Engineer: The target is a DUF362 domain-containing protein from the TACK group.

Target sequence: MFGLPKSVVAIVKGDGLRRMTVEALALIKAQEAVSPHDRVLIKPNYVLAKPPESGVTTDPRVVEGVIDFLQGHGVRDITVGEGGVYADTADEAFKRFGLTEMAAERGVRLVNLNLDRLVEVEVPEALELHRVKIARTAIDSTCIVSVPKLKVHKIAGVTLGMKNLMGTIMPKGIMHRHIHEKLVDLTRLLKPRITAIDGSYGCERDEISGQPVPMGIVIASRDVVSADAVGAAVMGIDPSSVRHVSLAHDLGLGVGVLDEIEVVGAPIDEVMRRFRQPSWVSRTFRISRWI

Starting binder: MSIEKFREILREAVKKGVIDDLIDLYNFVVYALNDDKKIEILNKRFESKDDDEQFEIILEILDEFGEDVKEKVYKELKKRLKILE

A model of the two together, with the target as the first chain:
Amino acid sequence: MFGLPKSVVAIVKGDGLRRMTVEALALIKAQEAVSPHDRVLIKPNYVLAKPPESGVTTDPRVVEGVIDFLQGHGVRDITVGEGGVYADTADEAFKRFGLTEMAAERGVRLVNLNLDRLVEVEVPEALELHRVKIARTAIDSTCIVSVPKLKVHKIAGVTLGMKNLMGTIMPKGIMHRHIHEKLVDLTRLLKPRITAIDGSYGCERDEISGQPVPMGIVIASRDVVSADAVGAAVMGIDPSSVRHVSLAHDLGLGVGVLDEIEVVGAPIDEVMRRFRQPSWVSRTFRISRWI
Amino acid sequence: MSIEKFREILREAVKKGVIDDLIDLYNFVVYALNDDKKIEILNKRFESKDDDEQFEIILEILDEFGEDVKEKVYKELKKRLKILE
């Protein structure tokens, strides 16, 4: 590459997730993507209330690191929100992972997005997701920080920064048909400014029922498409094969081609592990014939 | 709970968009199982199966692992339908 890279992604390796997160955010100059007046929504992946060592859920220390960084740069209006599989999954996870106490101590709000007020939004120029019901807290925020777990996915190929945004909508299943186009539409609507991928453990074989892969990394970017491209590569998945990444790149939503991304911190080849893909994939999107 | 009553709530959930596909149902069941060994049994049975077979496996799992799992899924589907009203 003879020109300047279009995007920066940090990979930080180590054992101190909270400090590693602050370091990763500093390396990408994340303070330039946020202002003290932003209303920030931090969206971890608490699809289930499984412990983070399962590889399924975001380690709360990564969330704490994001909060440390934001508060250290003067951001005061911070919410952590999630809408997992069940209506009360987020509340269960917040309690089990100590976020209830941490949020009270830090002056941070917790919101269960599944129980939030839903606002129906028309998505202008949508590829496939023309209308969607979104939690009010998500649509009213001025800055979204996506904090996904490093894991594969049965339909989307990966669950990373873009896919993680599905926790903001209800019902979530509408995303499955044409998922790649709908993830691009949702990302364009929500425009996350910061992505921090928890790679302390990853998850192979399945996004909710797979096996943990100890990775010991945090991946961060101000470009969600770039974060996801690097996240895929770290799992041994060609980013060009992750259609929502390549589509987002082709549409100018972000940089999804590794040759155009500057990776700082640890190089991809130092941390990469080949994740096993799901051994089964449902190919039906119509359940009604069985009911 | 009878399988017929469970199928009835599934029909309503499909009609209202709470359940759009087998993956939605799988996720609801995995959450209700809340047990790595039971989930592993489900996953092993799913391997190399088509979607018709996978749906039947879900129904078998719901019967095999007791009424509390089926009831938990049922209650959640009712909750989601109420949220969307």

Analyst: All structures and outcomes here are computed predictions, with no binding measurements behind them.

Engineer: What would you expect D24N/Y31L in the binder to do to binding strength?

Analyst: Probably weaken it greatly. The binder's Y31, in helix 2, lies against the target's L48, V85, Y86 and T89 and hydrogen-bonds to T89 and E92. Leucine keeps much of the nonpolar contact but cannot make those bonds, and the backbone hydrogen bond between binder F28 and target Y86 also goes. Binder position 24 only grazes the target either way, so Y31L is the likelier cause, though it is not isolated.

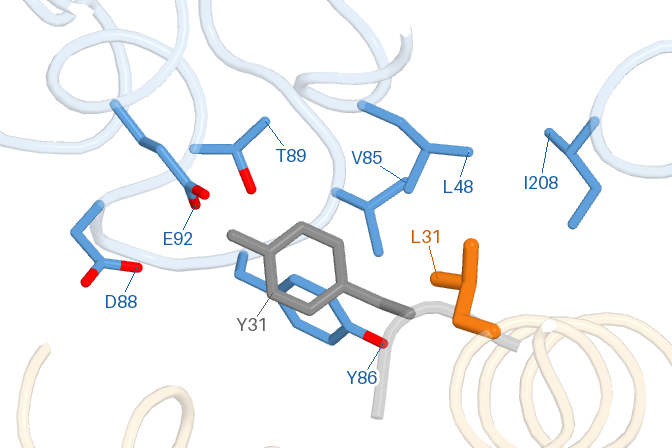
Y31L near the target's L48, Y86, T89 and E92, with the old side chain gray, the new one orange and target residues blue. In every panel, a dashed line is a polar contact in that particular model; the text counts only contacts that most of the models share.

Engineer: Does F55V improve complementarity with the target?

Analyst: No, predicted binding is about unchanged. In helix 4, the binder's F55 touches the target's I287 and W290, while valine reaches only W290. A smaller hydrophobic group seems sufficient here. The starting design remains the parent sequence.

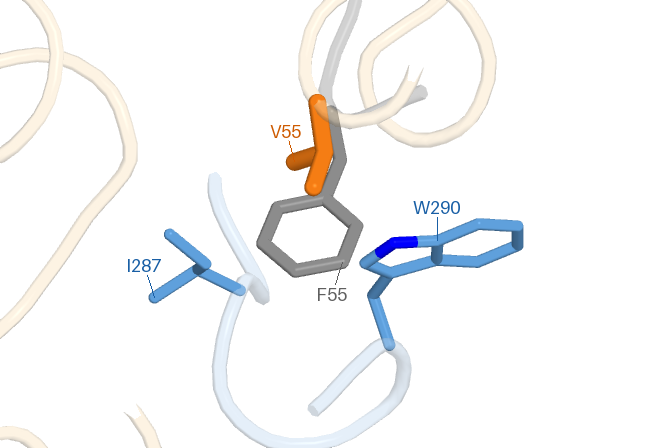
F55V beside the target's I287 and W290.

Engineer: Describe how the Y26F/F28Y variant binds compared with the parent sequence.

Analyst: It is predicted to bind far more weakly, and it cannot be placed reliably on the target. In the parent, the binder's Y26 rests against the target's K154, I208 and W280 and hydrogen-bonds to S209, while binder F28 nestles against target V85 and Y86. These helix 2 substitutions remove a hydroxyl from one ring and add one to the other, and this variant alone cannot say which matters.

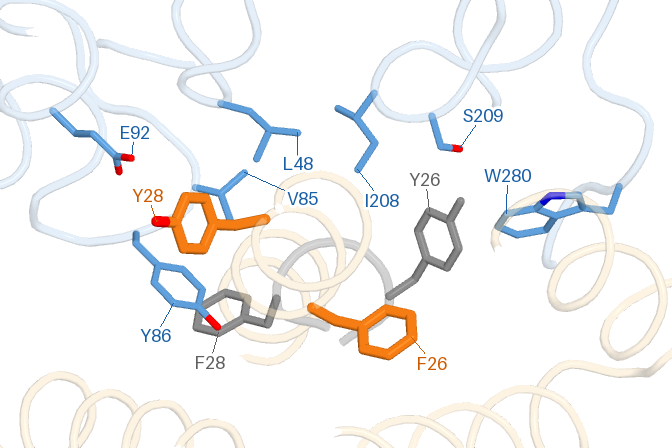
Y26F/F28Y overlaid on the parent's pose, near the target's V85, Y86, I208, S209 and W280.

Engineer: What would Y26F do by itself, if anything?

Analyst: Probably little. Phenylalanine gives up the target's S209 and K154 but stays against I208 and W280, so the hydroxyl looks dispensable. That points to F28Y, alone or in combination, as the previous variant's problem. Its added hydroxyl may be hard to accommodate near the target's V85 and Y86.

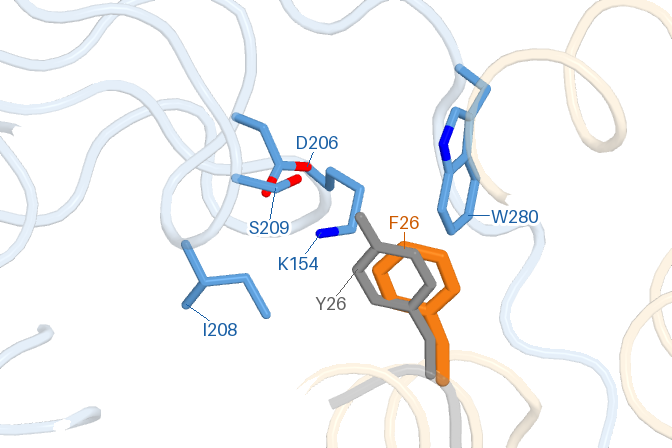
Y26F among the target's K154, I208, S209 and W280.

Engineer: Does I23V improve the fit at the interface?

Analyst: Yes, predicted binding improves. This helix 2 residue keeps its contacts with the target's K154, I155 and H176 and lets go of S282. Binder G17 and Q54 gain hydrogen bonds to the backbone of target G173 and W280, respectively, although binder D36 loses its salt bridge to target K50. The shorter side chain may let the binder settle differently. I23V joins the parent sequence.

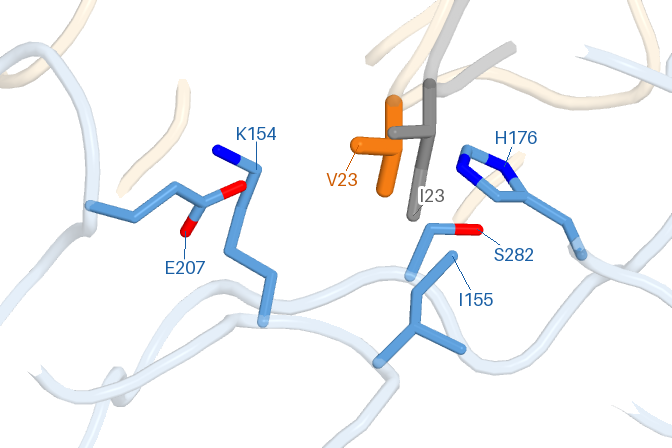
I23V beside the target's K154, I155, H176 and S282.

Engineer: How does the D21N variant compare with that parent?

Analyst: Its predicted binding is much weaker. The binder's D21, in the loop before helix 2, hydrogen-bonds to the target's H176 and touches F285. Asparagine keeps only F285, and binder D24 picking up a bond to H176 does not compensate. Since the two side chains are nearly the same size, the carboxylate is probably what counts.

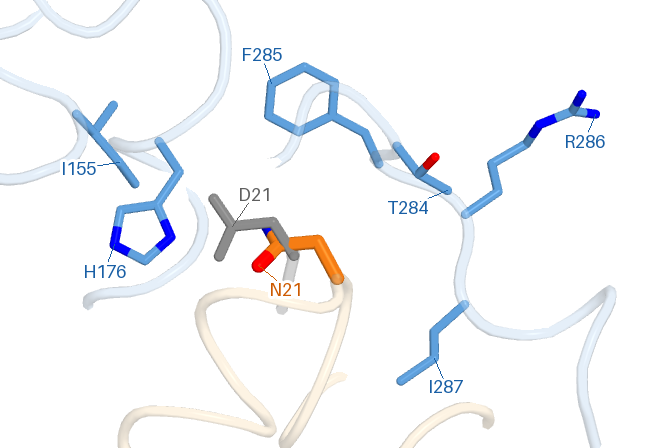
D21N near the target's H176 and F285.

Engineer: What do you expect from D20Q/Q54W?

Analyst: Probably a large loss of binding. Binder loop residue 20 touches the target's G173 before and after. In helix 4, tryptophan spreads over the target's W280, V281 and S282 but forfeits glutamine's hydrogen bond to the W280 backbone. The bond between binder G17 and target G173 disappears too. The added bulk or the lost negative charge could be responsible.

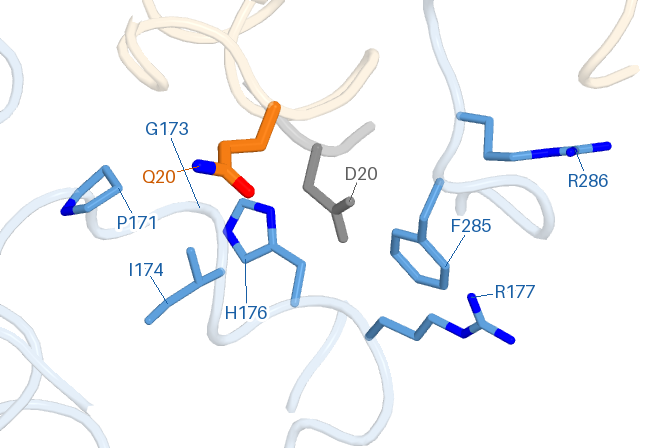
D20Q near the target's G173, R177 and R286.

Engineer: Does D20E/N27E make the binder more complementary?

Analyst: Yes, binding improves in the prediction. The binder's E20 still touches the target's G173, and its longer side chain reaches R177 for a salt bridge. In helix 2, binder E27 adds contact with target V85 to the existing one with I208, though it sits near the like-charged E207. The salt bridge is a plausible reason, but neither substitution is tested alone. Both enter the parent sequence.

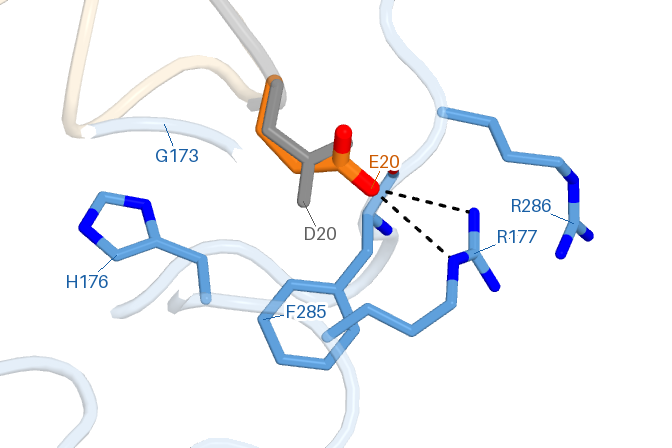
D20E near the target's G173, R177 and R286.

Engineer: Describe how D21N binds on this new background.

Analyst: More weakly than the parent, according to the prediction. Asparagine again keeps the target's F285 and loses H176, and the binder's V23 also slips away from H176. Seeing this on two backgrounds supports a specific role for the aspartate.

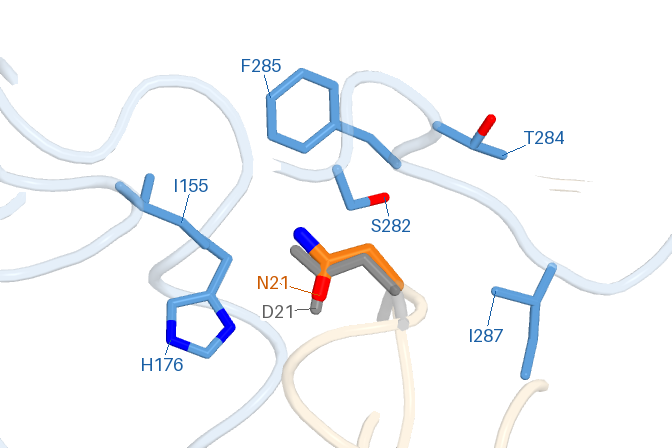
D21N beside the target's I155, H176 and F285.

Engineer: What would D21S/V23I do to binding strength?

Analyst: Probably weaken it. Serine, like asparagine, touches the target's F285 without engaging H176. Isoleucine regains the target's S282, but it was the less favored residue at binder position 23 earlier. Both substitutions may contribute.

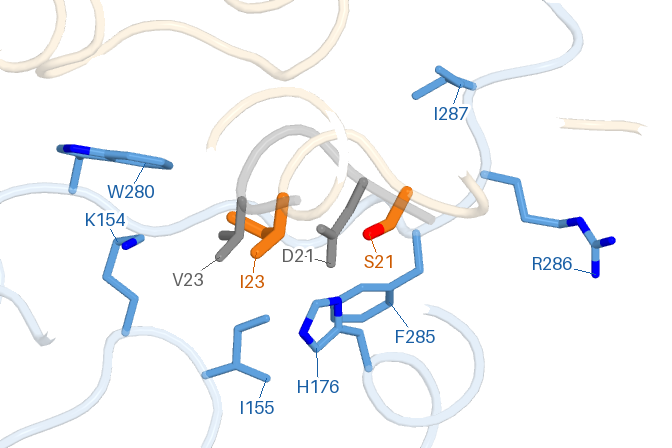
D21S/V23I among the target's K154, I155, H176, W280 and F285.

Engineer: Does L22S/E76L improve complementarity?

Analyst: No, predicted binding worsens. Binder residue 22, in helix 2, only brushes the target around S282 and I287 in either form. In helix 5, leucine keeps E76's contact with the target's Y86 but loses its hydrogen bond to the A87 backbone. Binder F28 and Y31 also lose their hydrogen bonds to the target, suggesting that this whole patch loosens, though either substitution could trigger that.

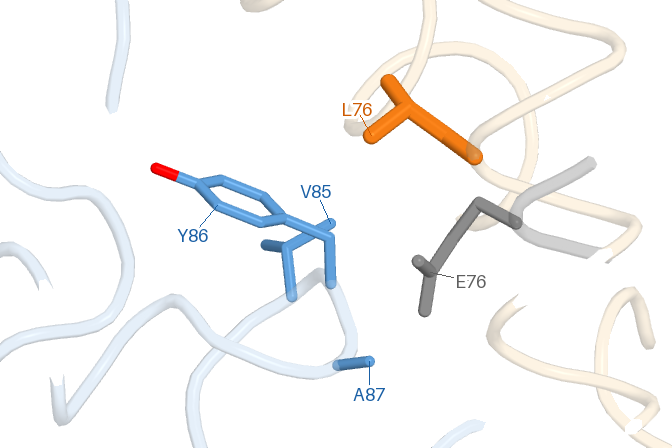
E76L beside the target's V85, Y86 and A87.

Engineer: How does the Y26L variant bind relative to the parent sequence?

Analyst: It is expected to bind more weakly. Leucine holds on to the target's W280 but loses K154, I208 and S209. Phenylalanine was tolerated without K154 and S209, so the likely requirement is an aromatic ring that spans I208 and W280.

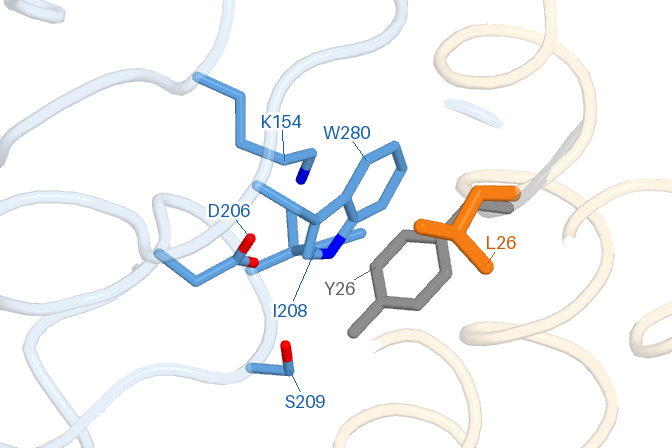
Y26L among the target's K154, I208, S209 and W280.

Engineer: And what would you expect of Y26K?

Analyst: Probably weaker binding. Lysine touches the target's W280 and forms a salt bridge with D206, but it loses I208 and S209 and brings a positive charge close to K154. The ion pair apparently cannot replace the ring.

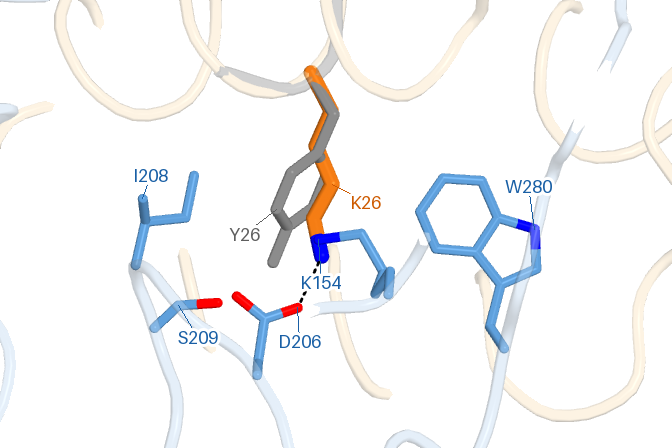
Y26K near the target's K154, D206, I208 and W280.

Engineer: Does Y31E/F46Q improve the match to the target?

Analyst: No, predicted binding is far worse, and no dependable bound arrangement emerges. Glutamate would put a negative charge near the target's E92, where the binder's Y31 hydrogen-bonds. Glutamine replaces the helix 3 ring that leans on target W280 with a polar group. Both could hurt, and their effects cannot be separated.

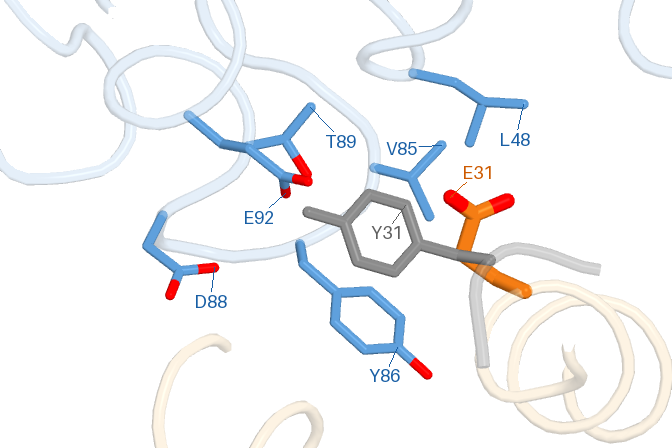
Y31E overlaid on the parent's pose, near the target's L48, Y86, T89 and E92.

Engineer: Describe how the V18I/F46M variant compares with the parent sequence.

Analyst: It is predicted to bind more tightly. Binder loop residue 18 only skims the target's P171 and G173 in either form, and methionine preserves the contact with target W280. Elsewhere, binder L22 settles against target S282 and I287, and binder N43 gains a hydrogen bond to target W280. Binder E20 leaves target G173 and now pairs with R286. The substituted residues' own contacts do not explain the gain, so a subtle repositioning may. Both substitutions are kept.

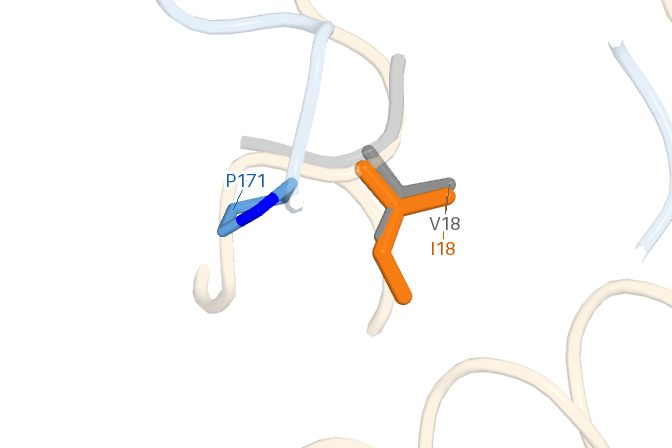
V18I beside the target's P171.

Engineer: Which design is best overall?

Analyst: That one, carrying V18I/D20E/I23V/N27E/F46M. It is predicted to bind far better than the starting design, with a confidently modelled interface.

Its sequence is: MSIEKFREILREAVKKGIIEDLVDLYEFVVYALNDDKKIEILNKRMESKDDDEQFEIILEILDEFGEDVKEKVYKELKKRLKILE

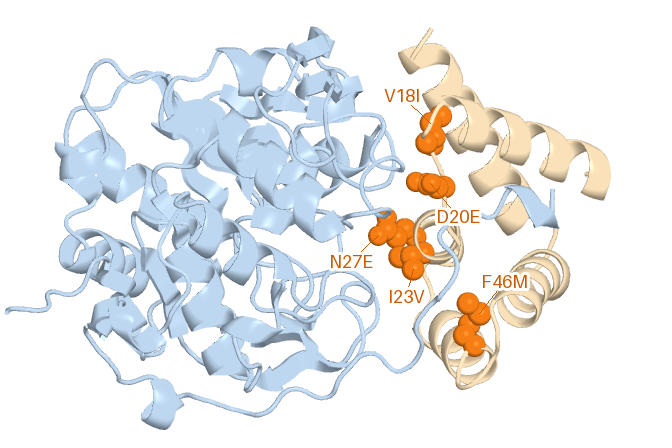
The final complex, with the target pale blue, the binder pale orange and side chains that differ from the start as orange spheres.

Engineer: What does this target want from a binder?

Analyst: The predictions favor an interface built around helix 2 and the loop before it. The best-supported preferences are aspartate at binder position 21 for the target's H176, valine over isoleucine at 23, and an aromatic ring at 26 across the target's I208 and W280.

Evidence from paired substitutions also favors the binder's F28 against target V85 and Y86, and its Y31 bonded to target T89 and E92. Glutamates at binder positions 20 and 27 do well together, the first within reach of a target arginine. Binder position 46 suits a hydrophobic group against target W280, and 55 tolerates a smaller one against target W290.

In the binder, the predictions argue against neutralizing D21 or putting leucine or lysine at 26. More tentatively, they disfavor a hydroxyl on F28, replacing Y31, tryptophan at 54, and giving up E76's hydrogen bond to the target backbone.